# Nanobody substitutions against ribosomal RNA small subunit methyltransferase E

Target, from Gloeobacterales: MRAPRLLIEPDQIEGKCAQLTAAQARYLRQVLRLRNGAKVTVANGQGQLWQAVLAGEFLQLAGPIAAEQTELATIATIACAVPKGDRWDWLLQKATELGVGRIVPLIAARSVVRPDAARHRRWQAIVREAAEQSERLILPVIELPADFAAFVATCQDEVRLVCTARGGRPSLLRFLPTPRITLVFGPEGGFEEAEVARARTAGFAECGLGKRILRAETAPLVALSWLAAWDEGLTEDA

Starting nanobody, numbered sequentially: EVQLVESGGGVVQPGGSLRLSCVASRILYILYIPAWYRQTPGNQRDWLATIRDERNILYADSVKGRFTVSRDNAKNTVYLQMNSLRPEDTALYYCRDQYFDYWGQGTLVTVSS

Modelled complex:
């Protein structure tokens, strides 16, 4: 039987013990029906993994264990206009499963959804749950909503791309390899020409994601899946 | 609190080789996705190589085939083996952990006859 895996906050760790939250303790004992002495694998969301043993309201940590590498070698940021309805939650979950490092909710000129900061804790919970279920070692970051102009002015990744449906743009894959990549996606109505020009002035290039038109919630996932496939292809030839 | 420390820089003739090392100085910090950069005077830092693990390594085109990155997790150390060095490889070489954005102070490599 494989030990269950629990993602905890670093501040839950004191010495060789991790204090469980009430929700975590209920999950281990009532949902998973574990008893004291049961083995649990603990991740801190910062690349560290331990074997641990359930002991009342605590986990007793053993030494660190070798972690299966689940993270992309290229650190990816997606910066996305927020789509309508519940599609944003779905996007957060799937982007996390696909190995995204950082997610930036954008507010652009043609944005229909203009979220406020009050939703941020709920988004963090969605991302955390998806990271735990997908067994990621690093907890991806979901940022507060950002204005498009401010975001593009401060982005410093080596590769910075606006992903558009416009024809004649080079594939995202033409910009690899890179240590860090930022991929920007517009609202359903697209970006204004002035917005694209501003991004270009800030060092962004335009890229394509194939010949078909993709919905706003689909395009970021396609981009992430292409990046993940490229990353995995490196290991086949090594 | 986390410090990355590079070493192994020096002066070498064109065509020569050097091996750089980088180690993290904090007991509980383990290098996660280390990378090497270099900087020439008046320019921004250029990315050279990133290593996740032995099977997933990224190289910039400018150094592919000449430079090899490796890591020794038991020593929490990353290495850059530089072969066939050219005068244009003269630079200050930096170690970085990509995910946590920690940088070393740099080690100078000079390639001259």

All structures and changes in binding were computed, not measured.

## Round 1: P34A

P34A, in the binder's CDR1, ranked better and became the baseline. Neither proline nor alanine made lasting contact with the target. Nearby, binder L28 gained contact with target W50 and binder Y29 with target Q48, while binder Y37 and Q98 lost hydrogen bonds. Removing proline's backbone constraint may have let the loop settle differently.

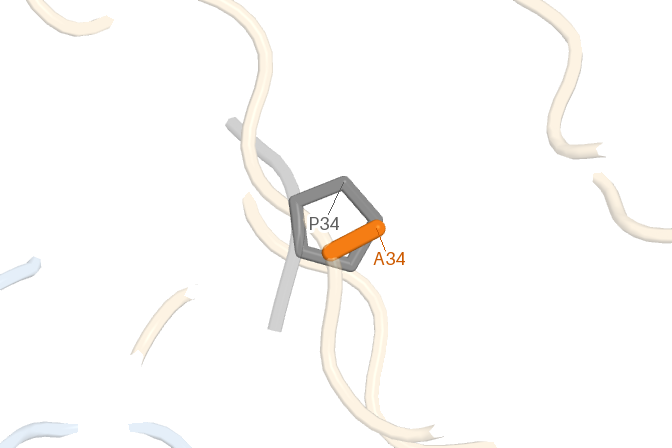
P34A, with the old side chain gray and the new one orange; target residues, blue in close-ups, are too distant to appear. Throughout, dashed lines are the polar contacts of just the one model drawn; the discussion ignores those that don't recur across predictions.

## Round 2: Y32V

Y32V, also in CDR1, was predicted to strengthen binding and was carried forward. Tyrosine had rested against target G47 and Q69 and hydrogen-bonded to the I65 backbone. Valine gave up that bond, kept both neighbours and added the hydrophobic I138. Binder Y37 and Q98 regained their bonds to target E158 and R180, suggesting that the smaller side chain let the binder seat better.

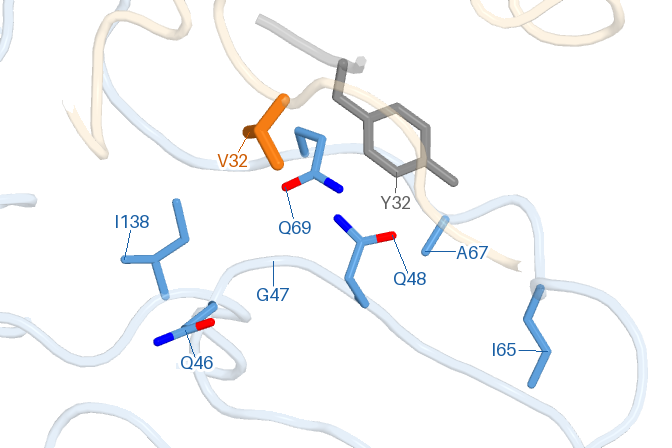
Y32V with target G47, I65, Q69 and I138.

## Round 3: L58M

The CDR2 substitution L58M ranked level with the baseline and was not kept. Methionine retained leucine's nonpolar contacts with target A73, P177 and W230 and also reached L234, to no evident benefit.

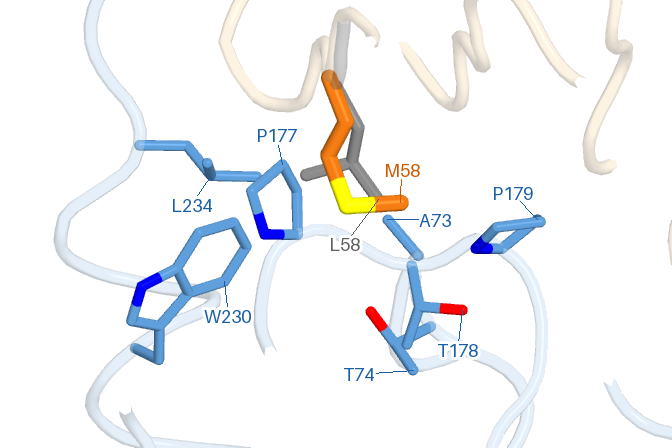
L58M with target A73, P177, W230 and L234.

## Round 4: I33F

I33F, in CDR1, was expected to reduce affinity and was dropped. Isoleucine had only grazed target E71, L72, A73 and I75. Phenylalanine pressed against E71 and I75, but binder V32 lost target I138 and binder L58 lost target P177. The ring may have nudged the surfaces apart.

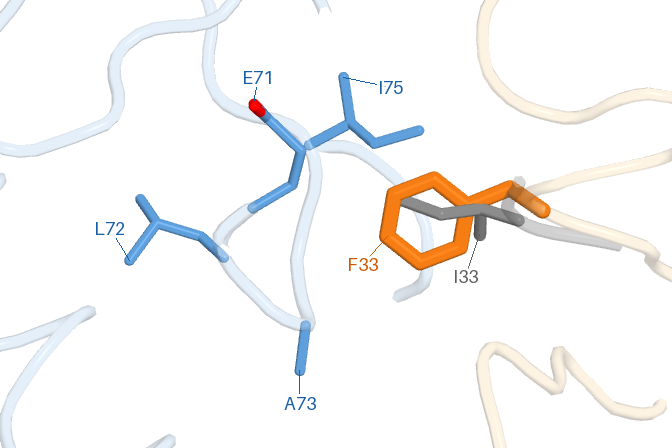
I33F with target E71, L72, A73 and I75.

## Round 5: L58H

L58H left predicted binding about unchanged, so leucine stayed. Histidine held on to target W230 and traded A73 and P177 for a hydrogen bond to D231. Meanwhile binder R52 lost its salt bridge to that aspartate, so gains and losses may have cancelled.

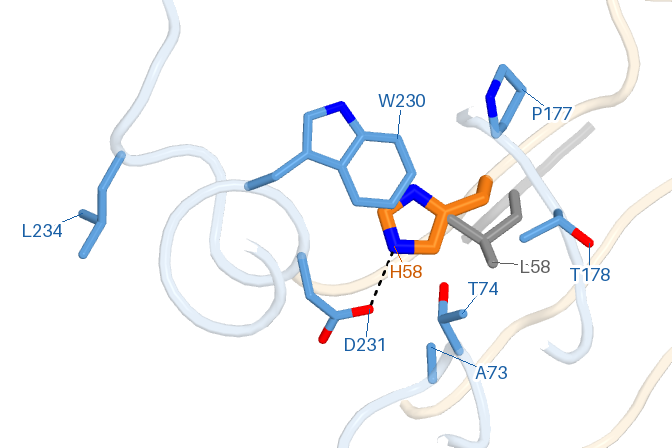
L58H with target A73, P177, W230 and D231.

## Round 6: R96K

In CDR3, R96K made little difference to the ranking and was set aside. Lysine, like arginine, placed a positive charge near target R180, presumably preserving any repulsion.

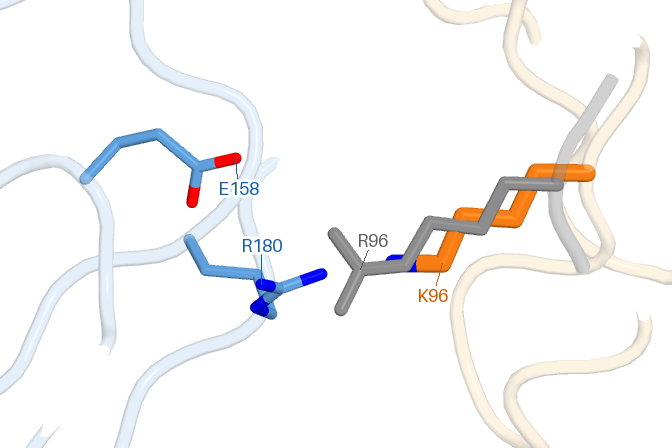
R96K with target E158 and R180.

## Round 7: I57R

I57R, in CDR2, had no clear effect on predicted affinity and was not adopted. Isoleucine had no stable partner on the target and arginine merely brushed L234, consistent with a position at the edge of the interface.

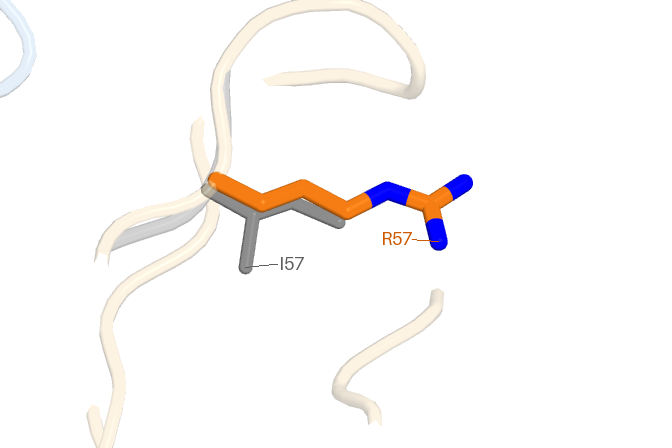
I57R, with no target residue close enough to draw.

## Round 8: L28V

The CDR1 substitution L28V ranked worse, and the baseline stood. Leucine had lain against target W50 and G63, with a backbone hydrogen bond to W50. Valine kept none of this, and binder Y29, I30 and V32 lost contacts with target Q48, P64 and Q69, respectively. Valine's branching next to the backbone may have shifted the whole loop.

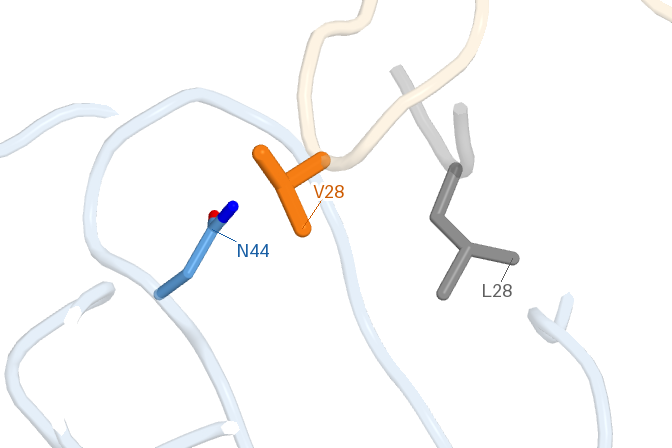
L28V with target N44, the old binder laid onto the new pose.

## Round 9: L58I

With L58I the ranking held steady, and leucine was retained. Isoleucine still met target A73 and W230 but not P177, suggesting that this patch did not demand an exact side-chain shape.

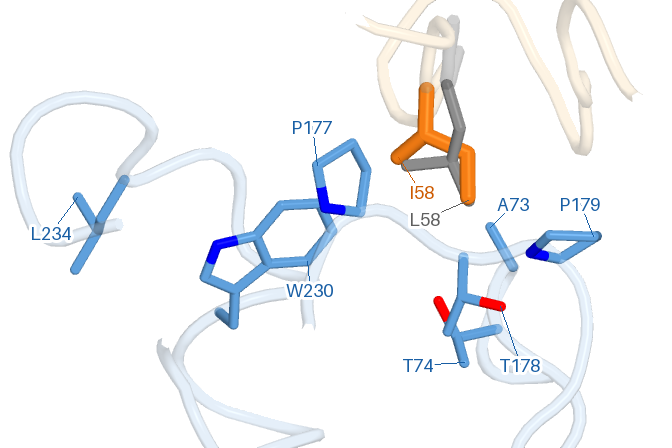
L58I with target A73, P177 and W230.

## Round 10: Q98F

Q98F, in CDR3, was predicted to weaken binding greatly and was discarded. Glutamine had sat against target I75, with its backbone hydrogen-bonded to R180. The variant could not be placed reliably on the target, so its contacts were unknown. A rigid, nonpolar ring may have fitted poorly where a flexible amide had been.

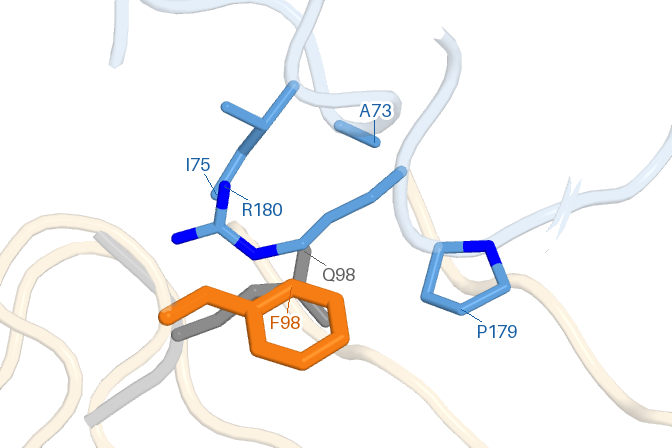
Q98F with target A73, I75, P179 and R180.

## Round 11: L28Q, R52K, R55H and Y99I

Together, L28Q (CDR1), R52K and R55H (CDR2) and Y99I (CDR3) were expected to enhance affinity, and all four entered the baseline. Binder Q28 left target W50 and G63 and only skimmed Q48. Binder K52 kept arginine's hydrogen bond to the target E71 backbone, but lost Q69 and the D231 salt bridge. Neither residue at position 55 engaged the target. Binder I99 retained target I138 while giving up tyrosine's contacts with E71 and I75.

These changes were mostly losses and did not explain the improvement, nor could any single substitution be credited.

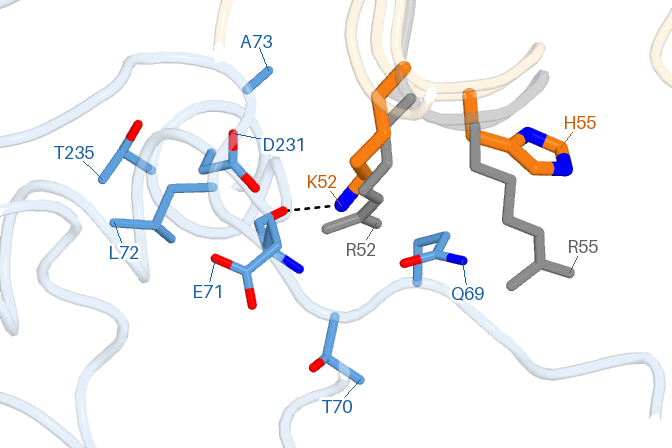
R52K and R55H with target Q69, E71 and D231.

## Round 12: I30L

I30L, in CDR1, ranked about the same as the new baseline and was not kept. Leucine preserved isoleucine's contact with target Q48 and added G47, a modest change between similar hydrophobic side chains.

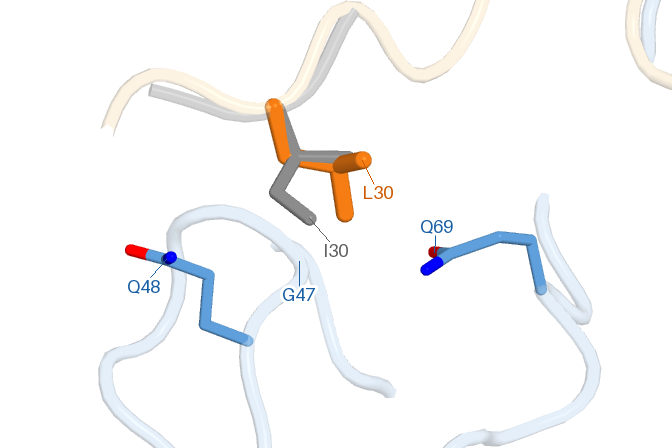
I30L with target G47, Q48 and Q69.

## Round 13: I30V

Predicted binding was essentially unaffected by I30V, so isoleucine remained. The shorter valine still reached target Q48, suggesting that a small aliphatic group sufficed against this loop.

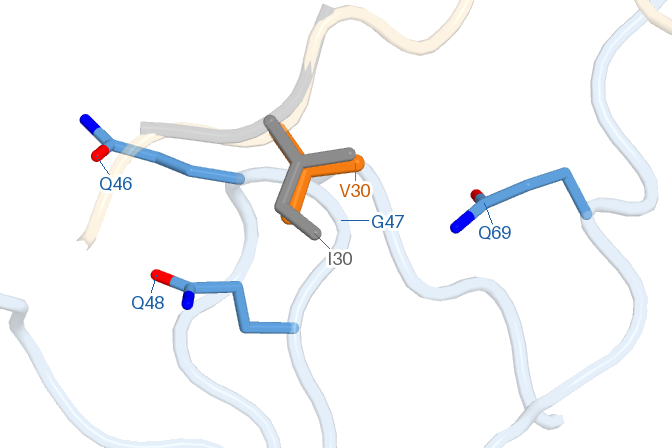
I30V with target G47, Q48 and Q69.

## Round 14: Q28G

Q28G neither raised nor lowered expected affinity appreciably and was passed over. Glycine replaced glutamine's glancing contact with target Q48 with a backbone hydrogen bond to it. The side chain at this CDR1 position appeared dispensable in this baseline.

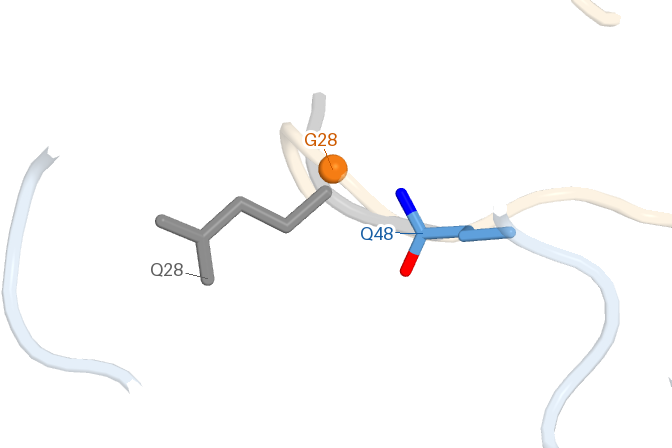
Q28G with target Q48.

## Round 15: V32I, K52S, L58N and I99M

The combination of V32I (CDR1), K52S and L58N (CDR2) and I99M (CDR3) ranked far worse and was dropped. Binder I32 moved from target Q69 to G47, E71 and I138. Binder S52 kept the bond to the target E71 backbone and added A73, while binder M99 added target I75 to I138. Binder N58 kept target P177 but exchanged A73 and W230 for a hydrogen bond to D231.

Binder N56 also lost its hydrogen bonds to target D231, and binder I30 left target Q48. Disruption around the W230–D231 helix may have outweighed the new packing, though no substitution was isolated.

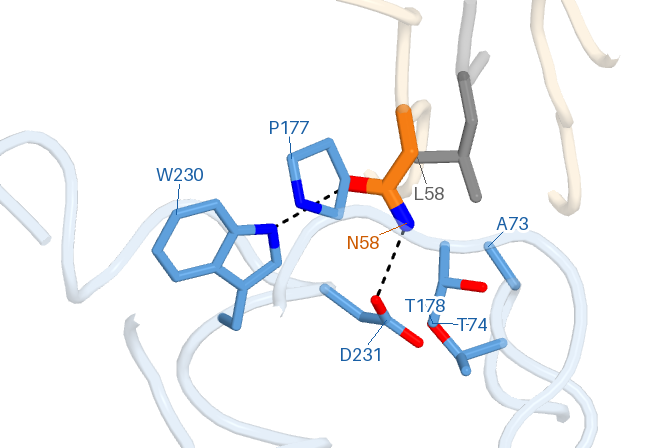
L58N with target A73, P177, W230 and D231.

## Round 16: I30Y, I33W, R96G and F100L

Combining I30Y and I33W (CDR1) with R96G and F100L (CDR3) was expected to reduce affinity sharply, and none was kept. Binder Y30 swapped target Q48 for a hydrogen bond to the A67 backbone. Binder W33 lay against target E71, L72 and A73, where isoleucine had made light contact, and bonded to the L72 backbone. Binder G96 removed the like charge near target R180 but touched nothing consistently. Binder L100 kept target Q46 and lost I138.

Binder N56 again lost a hydrogen bond to target D231. Crowding at position 33 would fit the I33F result, but the cause could not be singled out.

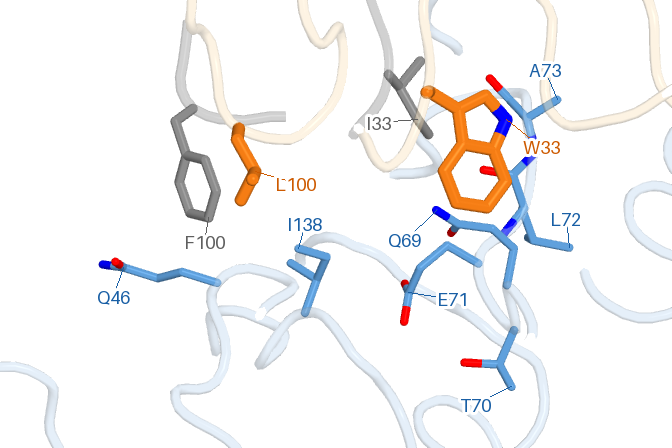
I33W and F100L with target Q46, E71, L72, A73 and I138.

## Round 17: Q28H

Q28H ranked on a par with the baseline, which stayed in place. Where glutamine had grazed target Q48, histidine rested on W50 and hydrogen-bonded to the G15 backbone. As with glycine, new contacts here brought no clear advantage.

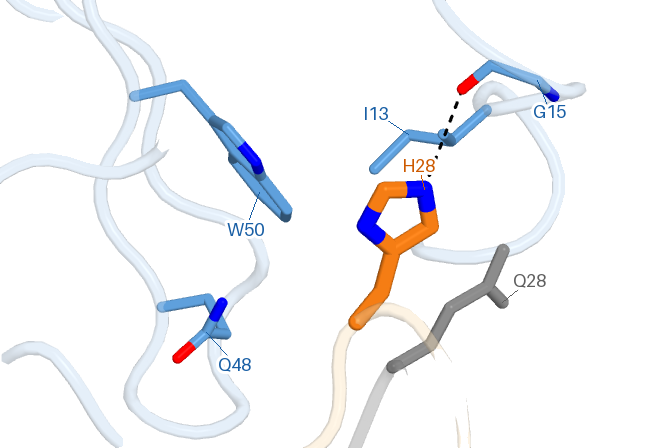
Q28H with target G15, Q48 and W50.

## The best design

The round 11 design, carrying L28Q, Y32V, P34A, R52K, R55H and Y99I, was the best overall. It ranked far better than the start, and its interface was predicted with confidence.

Final sequence: EVQLVESGGGVVQPGGSLRLSCVASRIQYILVIAAWYRQTPGNQRDWLATIKDEHNILYADSVKGRFTVSRDNAKNTVYLQMNSLRPEDTALYYCRDQIFDYWGQGTLVTVSS

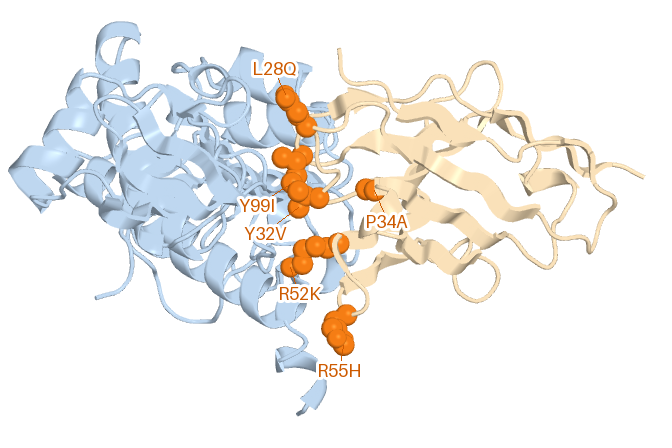
The final complex, with the target pale blue, the binder pale orange and side chains that differ from the start as orange spheres.

## What the predictions favored

In CDR3, the predictions favored keeping Q98, which lay against target I75 and P179 and hydrogen-bonded to A73, P179 and R180. Hydrophobic binder I99 and F100 covered target I138. Binder R96 remained near target R180, and relieving that like-charge pairing was never tested alone.

Framework W47 covered target P177–P179, and framework Y37 hydrogen-bonded to target E158; neither was varied. In CDR2, K52 bonded to the target E71 backbone and N56 to target D231, a link eroded in both poorly ranked combinations. Binder position 58, facing target A73, P177 and W230, accepted leucine, methionine, isoleucine or histidine.

In CDR1, the predictions favored alanine over proline at 34 and valine over tyrosine at 32. Aliphatic side chains at 30 served equally against target Q48, and glutamine, glycine and histidine were interchangeable at 28. The substitutions to avoid were phenylalanine at 98, large aromatics at 33 and, at least in the earlier baseline, valine at 28. Added contacts alone were a poor guide to predicted affinity.